# Designing a nanobody against a GFA family protein

The target was a GFA family protein from Rhizobiaceae.

Target sequence: MKKTYHGSCHCGAIRYECVLDFDEGLRRCNCSFCRRTRMLKTFTKREDFKLLSGGDHLVSYRADTSGWPVGDVDHYFCKRCGIRPFSRGYLKDFMGHFYCINAGTLDDVSEEEFSAAPVIYENGLADDFFNPPPENLRAHL

Starting nanobody, numbered sequentially rather than by an antibody scheme: QVQLQESGGGLVQAGGSLRLSCAASGSIYGLDEITWYRQAPGKQREWVATMYSATNIDYASSVEGRFTLSRDNAKNTVYLQMNSLKPEDTAVYYCNLETVAGEYWGQGTQVTVSS

Predicted starting complex, target first:
């Protein structure tokens, strides 16, 4: 069920809202970037995301090579607290324009909603976002 | 706050070329979406081209093969190279920047193609 949620970085300087359906699941990936950020990911369309405040605290990062999602993605961090609340990207054959939400930065998701959401594992080390990694490659999910 | 300034417009003979620039003040993030639009007198604004990334660029069919978008990130500037210009390309050309923080427009630059 789609709902509007609100999120923030840890220091509160960056605040956003987005429309998400937690029944679609949360994703964890073992790629180089995701193992370092240790995040649960979910996706929304550009029209379903709004930055509410803190644009002056945003610092962006794009890896020289990106295996996730296929195509270009910019990752946004708070310059004060370092938390990555979201990323944005464009993939024609996925959602077109999308935001990738760090679900851990959502402020008004209940523990019941988190616990009920399916968790989907991605093998980003192999550029395979549709199949879970083999058991010996799951340490960094 | 981002401000955009277009330049490079002018009068050119049919078949000629122009290079438009869109220079941004302030921060441009790597996936900030850059779009050129054009508007001829008495007509609705027309989409020309969008750069989603350095390698992911779409063009309107009316300009494909003749117009080329490029970006110089060190200068915070996007270029629209316009070749084989036709009188139908006469318009005010606008640069649009869509960012996580909002949407910004330049004031436009006039391109006039004489027959």
């Amino acid at each position: 069920m789609k709902k509007t949620y609100h999120g923030s970085c840890h220091c509160g300087a960056i605040r956003y809202e987005c429309v998400l359906d937690f029944d679609e699941g949360l994703r964890r990936c073992n790629c180089s970037f995701c193992r370092r950020t240790r995040m649960l990911k979910t996706f929304t369309k550009r029209e379903d995301f709004k930055l509410l405040s803190g644009g002056d605290h945003l610092v962006s990062y794009r890896a020289d090579t990106s295996g996730w999602p296929v195509g270009d993605v910019d990752h946004y961090f708070c310059k004060r607290c370092g938390i990555r609340p979201f990323s944005r990207g464009y993939l024609k054959d996925f959602m077109g324009h999308f935001y990738c939400i760090n679900a851990g930065t959502l402020d008004d998701v209940s523990e019941e909603e988190f616990s009920a959401a399916p968790v989907i594992y991605e093998n980003g080390l192999a550029d395979d976002f549709f199949n879970p990694p083999p058991e010996n490659l799951r340490a960094h999910l | 706050q981002v401000q955009l300034q277009e330049s490079g417009g002018g009068l050119v003979q049919a078949g000629g070329s122009l290079r438009l620039s869109c220079a941004a003040s302030g921060s441009i993030y790597g996936l900030d979406e850059i779009t050129w639009y054009r508007q001829a007198p008495g007509k609705q604004r027309e989409w020309v081209a969008t750069m989603y990334s350095a390698t992911n660029i779409d063009y309107a069919s009316s300009v494909e093969g003749r117009f080329t978008l490029s970006r110089d990130n060190a200068k915070n500037t996007v270029y629209l190279q316009m070749n084989s210009l036709k009188p139908e390309d006469t318009a005010v050309y606008y640069c649009n920047l869509e960012t996580v923080a909002g949407e910004y427009w330049g004031q436009g630059t006039q391109v006039t193609v004489s027959s």

Every structure and binding outcome here was predicted by computer, not measured.

## G30→H + Y52→I

We began with G30→H in the nanobody's CDR1 loop and Y52→I in CDR2. This mutant ranked better than the start and became the incumbent.

Glycine had only grazed the target's R62 and D74, whereas histidine lay against target R62 and D72 and hydrogen-bonded to both. Isoleucine kept tyrosine's contacts with the target's aromatic Y90 and H97. Filling a polar gap probably helped, although the two replacements were not tested separately.

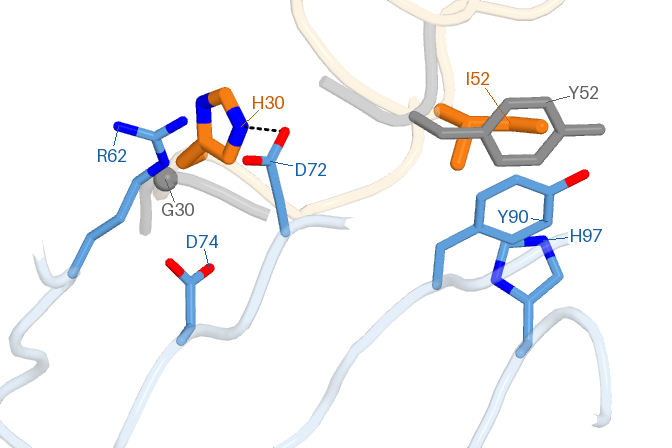
G30→H + Y52→I near target R62, D72, Y90 and H97, with old side chains gray, new ones orange and target residues blue. Dashes in these pictures mark polar contacts in a single prediction; the discussion ignores those that don't recur across predictions.

## L31→P + S53→Y

With L31→P in CDR1 and S53→Y in CDR2, the ranking was essentially unchanged, and the incumbent stayed.

Leucine had nestled against target D72, V73, D74 and G89, with backbone hydrogen bonds to D74 and R88. Proline, which has no backbone NH, made no lasting contact. In a shifted pose, however, tyrosine reached well beyond serine, spreading over target R62, G71, D72, G89 and Y90. Gains and losses may have cancelled.

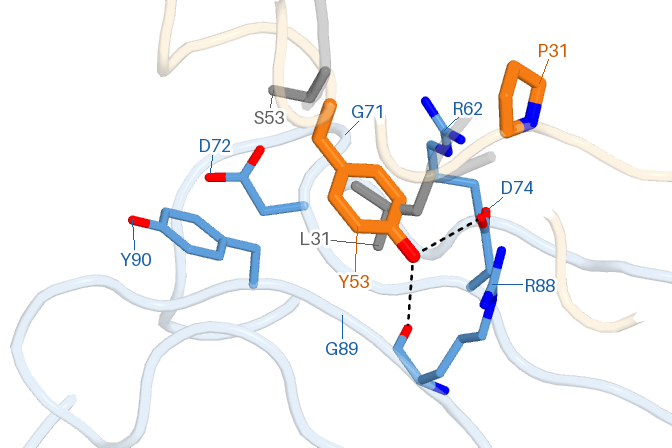
L31→P + S53→Y with target R62, D72, D74, R88 and Y90.

## I34→V + S53→T

The mutant carrying I34→V in CDR1 and S53→T was expected to be a stronger binder, and it took over as incumbent.

The local contacts did not explain why. Position 34 stayed off the interface, and threonine, like serine, only brushed target D72. Nearby, the binder's D32 gained a salt bridge to target R88, so the effect may have come through loop shape.

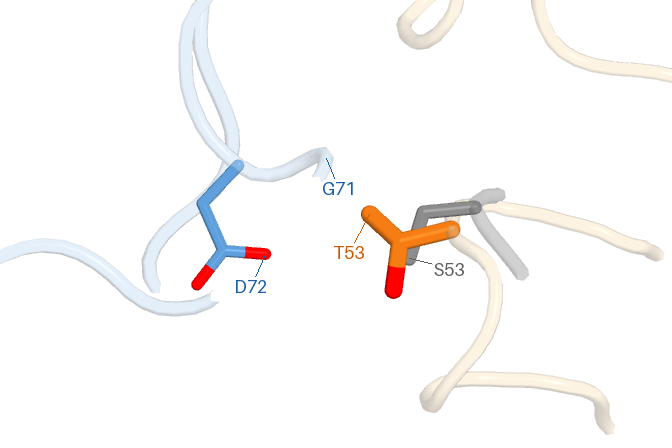
S53→T beside target G71 and D72.

## I52→L + V100→I

Pairing I52→L with V100→I in CDR3 made the ranking far worse, so neither was kept.

The binder's I52 had rested on target Y90 and H97, and its V100 in a hydrophobic patch formed by target L51, L58, Y76, F86 and Y99. The mutant could not be docked reliably. Both replacements preserved hydrophobicity, which suggested that shape mattered at one or both sites.

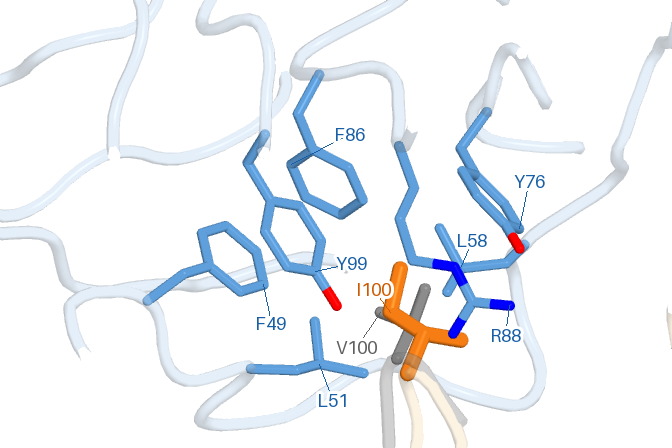
V100→I with target L51, L58, Y76, F86 and Y99.

## I52→S + T99→Y

Next came I52→S with T99→Y in CDR3, a mutant expected to be a much weaker binder than the incumbent.

No trustworthy complex emerged. Small, polar serine would offer little surface to target Y90 and H97, while tyrosine added bulk where threonine had only skimmed target R88 and Y99. Either could have been responsible, and both were dropped.

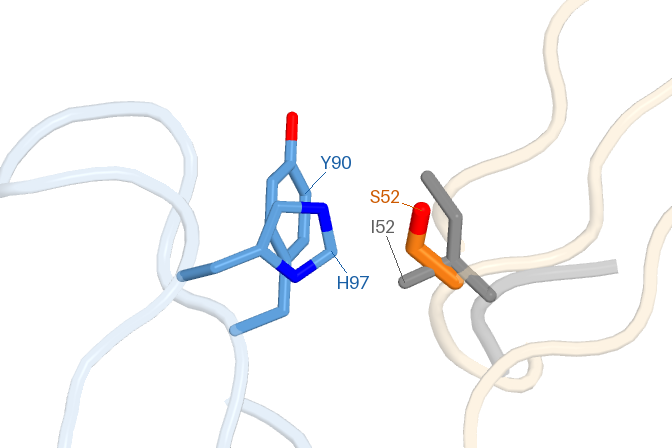
I52→S beside target Y90 and H97.

## N56→I + V100→I

Combining N56→I in CDR2 with V100→I gave a mutant that ranked worse, leaving the incumbent in place.

At 56, isoleucine turned a glancing contact with target Y90 into a closer one. At 100, it stayed in the hydrophobic patch, adding target F49 and R88 but losing L51. The contacts offered no clear reason for the decline, and the new ones were evidently no guarantee of a better fit.

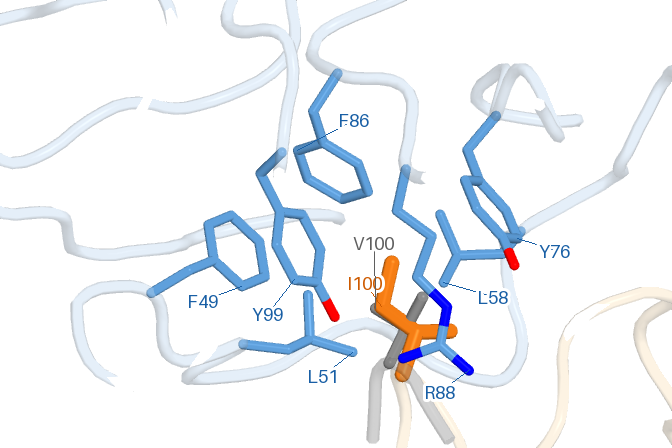
V100→I with target F49, L51, L58, F86 and R88.

## L31→I + T99→D

The replacements L31→I + T99→D ranked far worse and were discarded.

Leucine had touched target residues 72–74 and 88–90, but isoleucine held no consistent contact, perhaps because it branches closer to the backbone. The backbone of the new aspartate bonded to target R88. Yet the pose moved, and the binder's E33 and I52 both lost target H97.

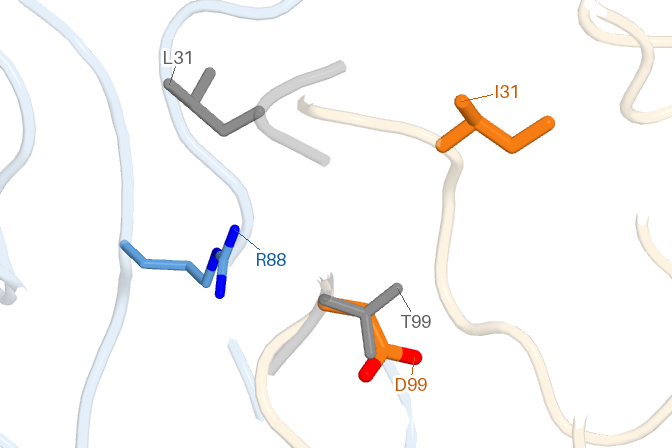
L31→I + T99→D near target R88, with the old binder superimposed on the new pose.

## Y29→L + T99→Y

When Y29→L in CDR1 was joined to T99→Y, we got a much weaker predicted binder, and the incumbent held.

Position 29 kept target Y76 but traded S60 for L58 and V59, while the new tyrosine merely grazed target R88. The binder's H30 and L31 lost packing, and like charges drew together: binder D32 with target D74, and binder R71 with target R62. Both mutants containing T99→Y had fared badly, casting suspicion on it without isolating it.

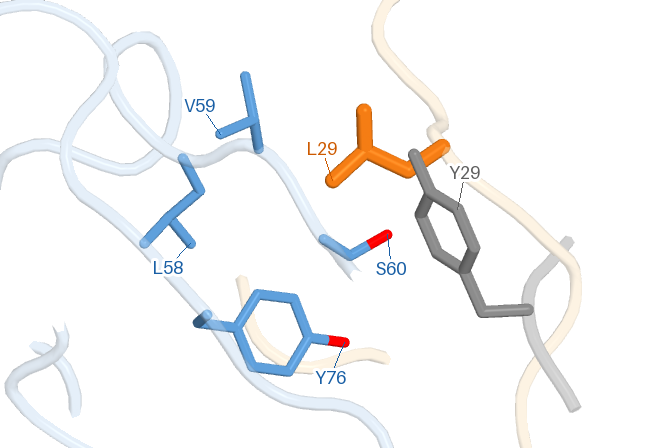
Y29→L with target L58, V59, S60 and Y76, the old binder overlaid on the new pose.

## Y29→F + E33→R

Two CDR1 replacements, Y29→F + E33→R, ranked far worse together and went no further.

The mutant had no dependable binding mode. Phenylalanine removed only the hydroxyl from a ring that had lain against target S60 and Y76. Glutamate, though, had formed a salt bridge with target R46 and a hydrogen bond with H97. Putting a positive charge opposite R46 was the likelier cause.

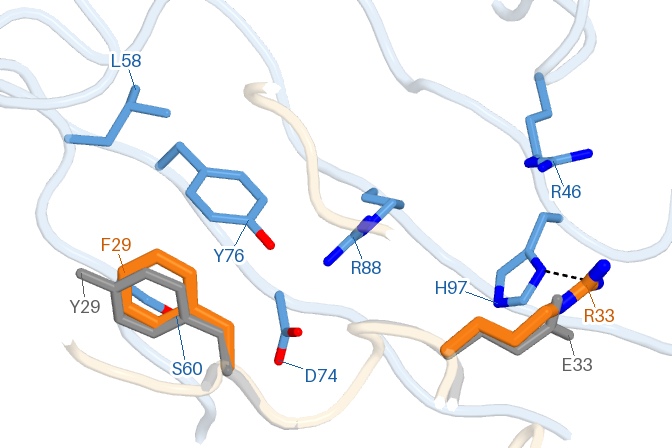
Y29→F + E33→R with target R46, S60, Y76 and H97.

## H30→R + N56→S

A weaker binder was expected from H30→R + N56→S, so the incumbent remained.

Histidine had hydrogen-bonded to target R62. Arginine gained a salt bridge to target D74 but brought its positive charge close to R62, and the binder's L31 lost its hold on target D72, V73 and D74. Serine, like asparagine, hardly reached target Y90, so the visible disruption centred on CDR1.

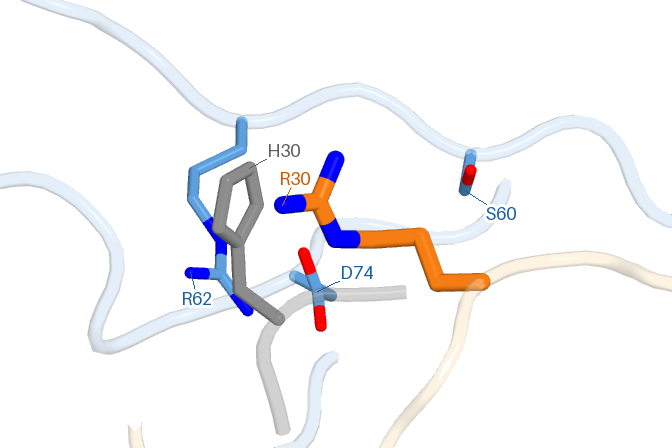
H30→R with target S60, R62 and D74, the old binder placed on the new pose.

## L31→R + N56→V

The mutant L31→R + N56→V ranked worse than the incumbent and was set aside.

Arginine covered most of leucine's footprint and bonded to the backbone of target D72, but it lost target Y90, as did valine at 56. The salt bridge from binder D32 to target R88 also disappeared. A positive side chain may have been a poor neighbour for R88, despite the aspartates nearby.

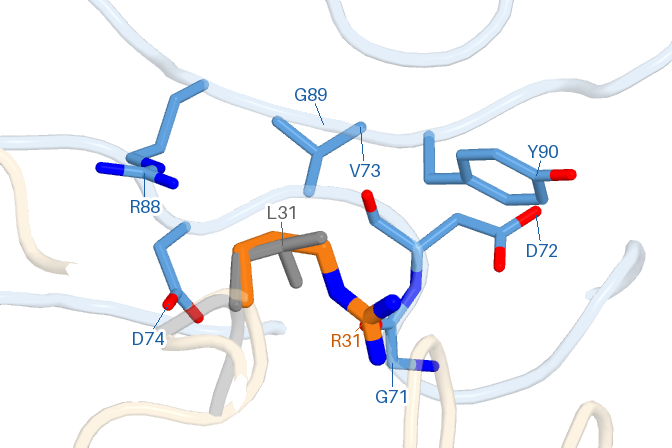
L31→R with target D72, V73, D74, R88 and G89.

## H30→D + L31→H

We then saw H30→D + L31→H, which was expected to bind more weakly and was not retained.

Aspartate replaced the hydrogen bond to target R62 with a salt bridge, but sat near the negative target D74. Either charge at 30 had thus met both a partner and a like charge. Histidine at 31 kept leucine's packing and added hydrogen bonds, yet binder D32 again lost target R88.

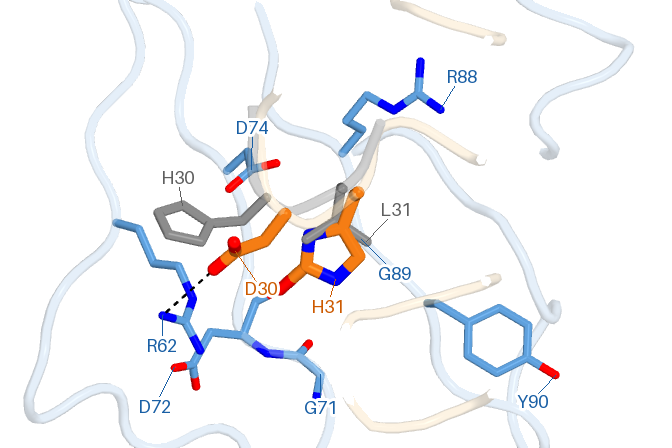
H30→D + L31→H with target R62, D72, D74 and R88.

## E98→G + V100→K

In CDR3, E98→G + V100→K produced a far worse ranking, and the incumbent stood.

The prediction gave no convincing placement. Glycine removed glutamate's salt bridges to target R46 and R88, while lysine put a charge where valine had met the hydrophobic patch. Burying a charge is usually costly, but the two effects could not be separated.

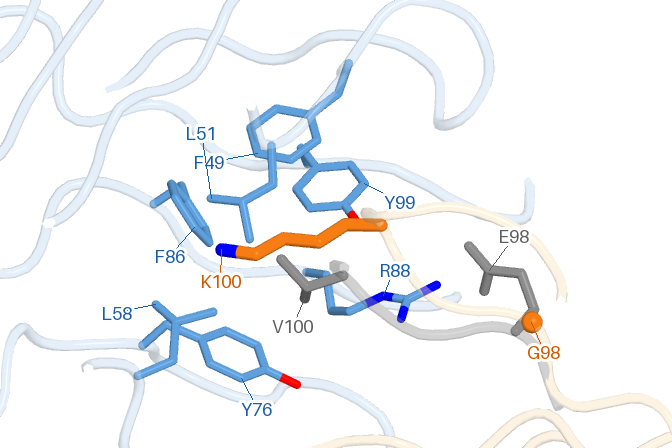
E98→G + V100→K on the earlier design's pose, with target L51, L58, F86, R88 and Y99.

## N56→I + V100→A

With N56→I + V100→A, we had a mutant expected to be a far weaker binder, and it was dropped.

It could not be positioned with confidence. The earlier N56→I + V100→I mutant had differed only at position 100 and had still docked. That pointed to alanine, presumably too small to fill the patch around target L58 and F86.

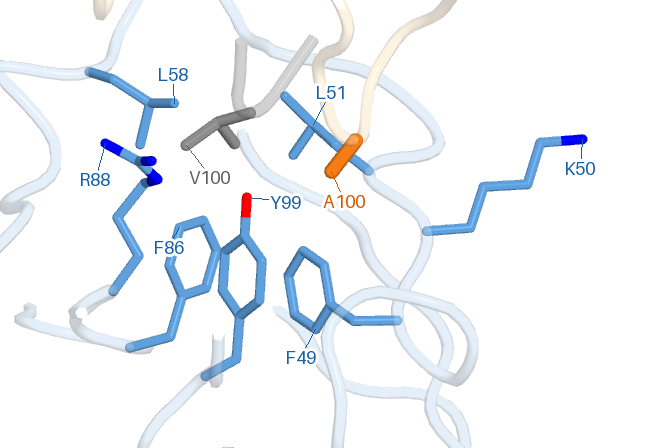
V100→A with target L51, L58, F86 and Y99.

## D32→E + E98→D

Exchanging acid lengths through D32→E in CDR1 and E98→D ranked worse, so the incumbent continued.

Both kept their salt bridges, 32 to target R88 and 98 to target R46 and R88. But the longer E32, while bonding to target Y76, approached the negative D74, and the shorter D98 no longer lay against R46. The binder's L31 also lost contacts. Keeping the charges apparently did not preserve the fit.

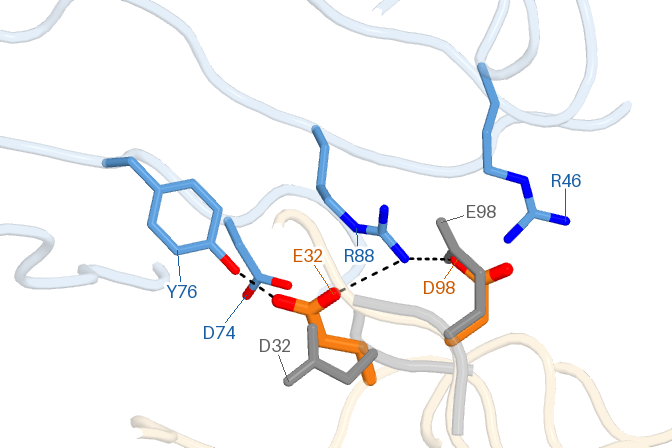
D32→E + E98→D with target R46, D74, Y76 and R88.

## Y29→S + D58→E

The combination of Y29→S with D58→E in CDR2 ranked better and became the new incumbent.

Serine gave up tyrosine's contacts with target S60 and Y76 for a hydrogen bond to target D74, a natural partner for a hydroxyl. Position 58 stayed off the interface. The binder's I52 gained a backbone bond to target H97, though other links vanished, including the salt bridge from binder E98 to target R46. Serine was the more direct, but unproven, explanation.

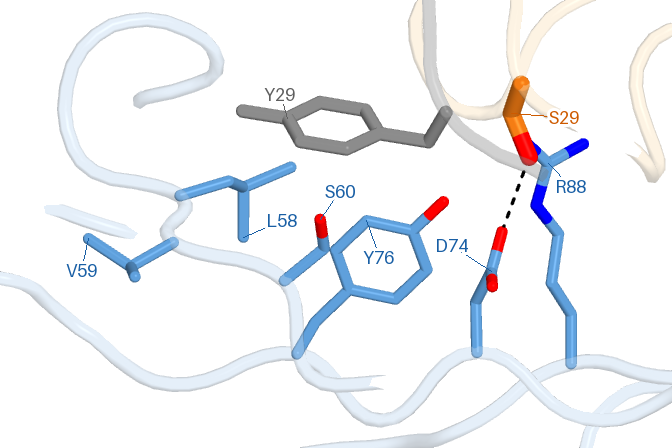
Y29→S with target S60, D74 and Y76.

## E98→Q + A101→L

Adding E98→Q + A101→L in CDR3 yielded a mutant expected to be a stronger binder, and both were kept.

Glutamine lay against target R46 as glutamate had, and with that salt bridge already gone, losing the charge probably cost little. Alanine had scarcely reached target L51, whereas leucine settled against target G55, a helix residue with no side chain in the way. The binder's V100 exchanged target Y99 for R88. The added hydrophobic contact plausibly helped, though it was never tested alone.

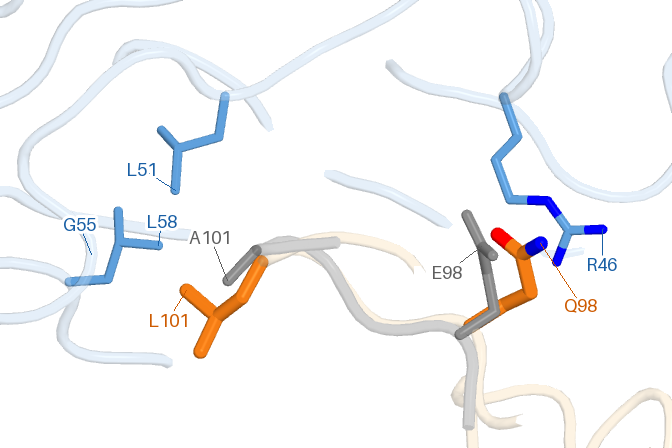
E98→Q + A101→L with target R46, L51, G55 and L58.

## What this target wants

The best design carried Y29→S + G30→H + I34→V + Y52→I + S53→T + D58→E + E98→Q + A101→L. It ranked far better than the start, with a confidently predicted interface.

Final sequence: QVQLQESGGGLVQAGGSLRLSCAASGSISHLDEVTWYRQAPGKQREWVATMITATNIEYASSVEGRFTLSRDNAKNTVYLQMNSLKPEDTAVYYCNLQTVLGEYWGQGTQVTVSS

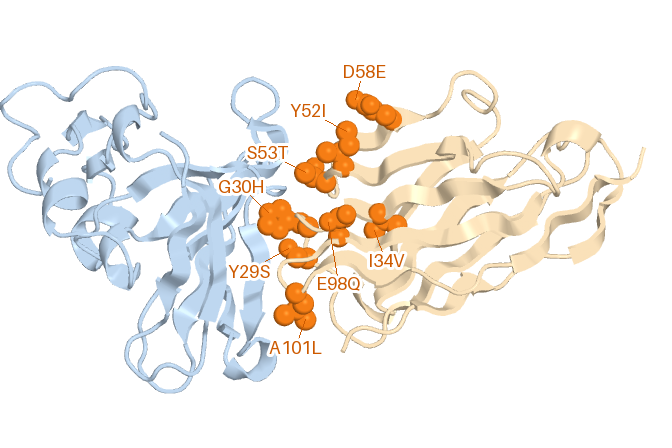
The final complex, with the target pale blue, the binder pale orange and side chains changed from the start as orange spheres.

In CDR1, the predictions favored uncharged hydrogen-bonding residues at 29 and 30: serine for target D74 and histidine for target R62. They favored leucine at 31, against target V73, D74, R88 and G89, followed by the acids D32 and E33, paired with target R88 and R46 respectively.

In CDR2, they favored isoleucine at 52 against target Y90 and H97, with threonine at 53 also on Y90. In CDR3, they favored glutamine at 98 along target R46, valine at 100 against target L58, Y76, F86 and R88, and leucine at 101 over target G55.

The predictions argued against either charge at 30, arginine at 33, tyrosine or aspartate at 99, a tiny or charged residue at 100, and even conservative substitutes for L31, I52 and V100. Because replacements came in pairs, most of these preferences remained inferences.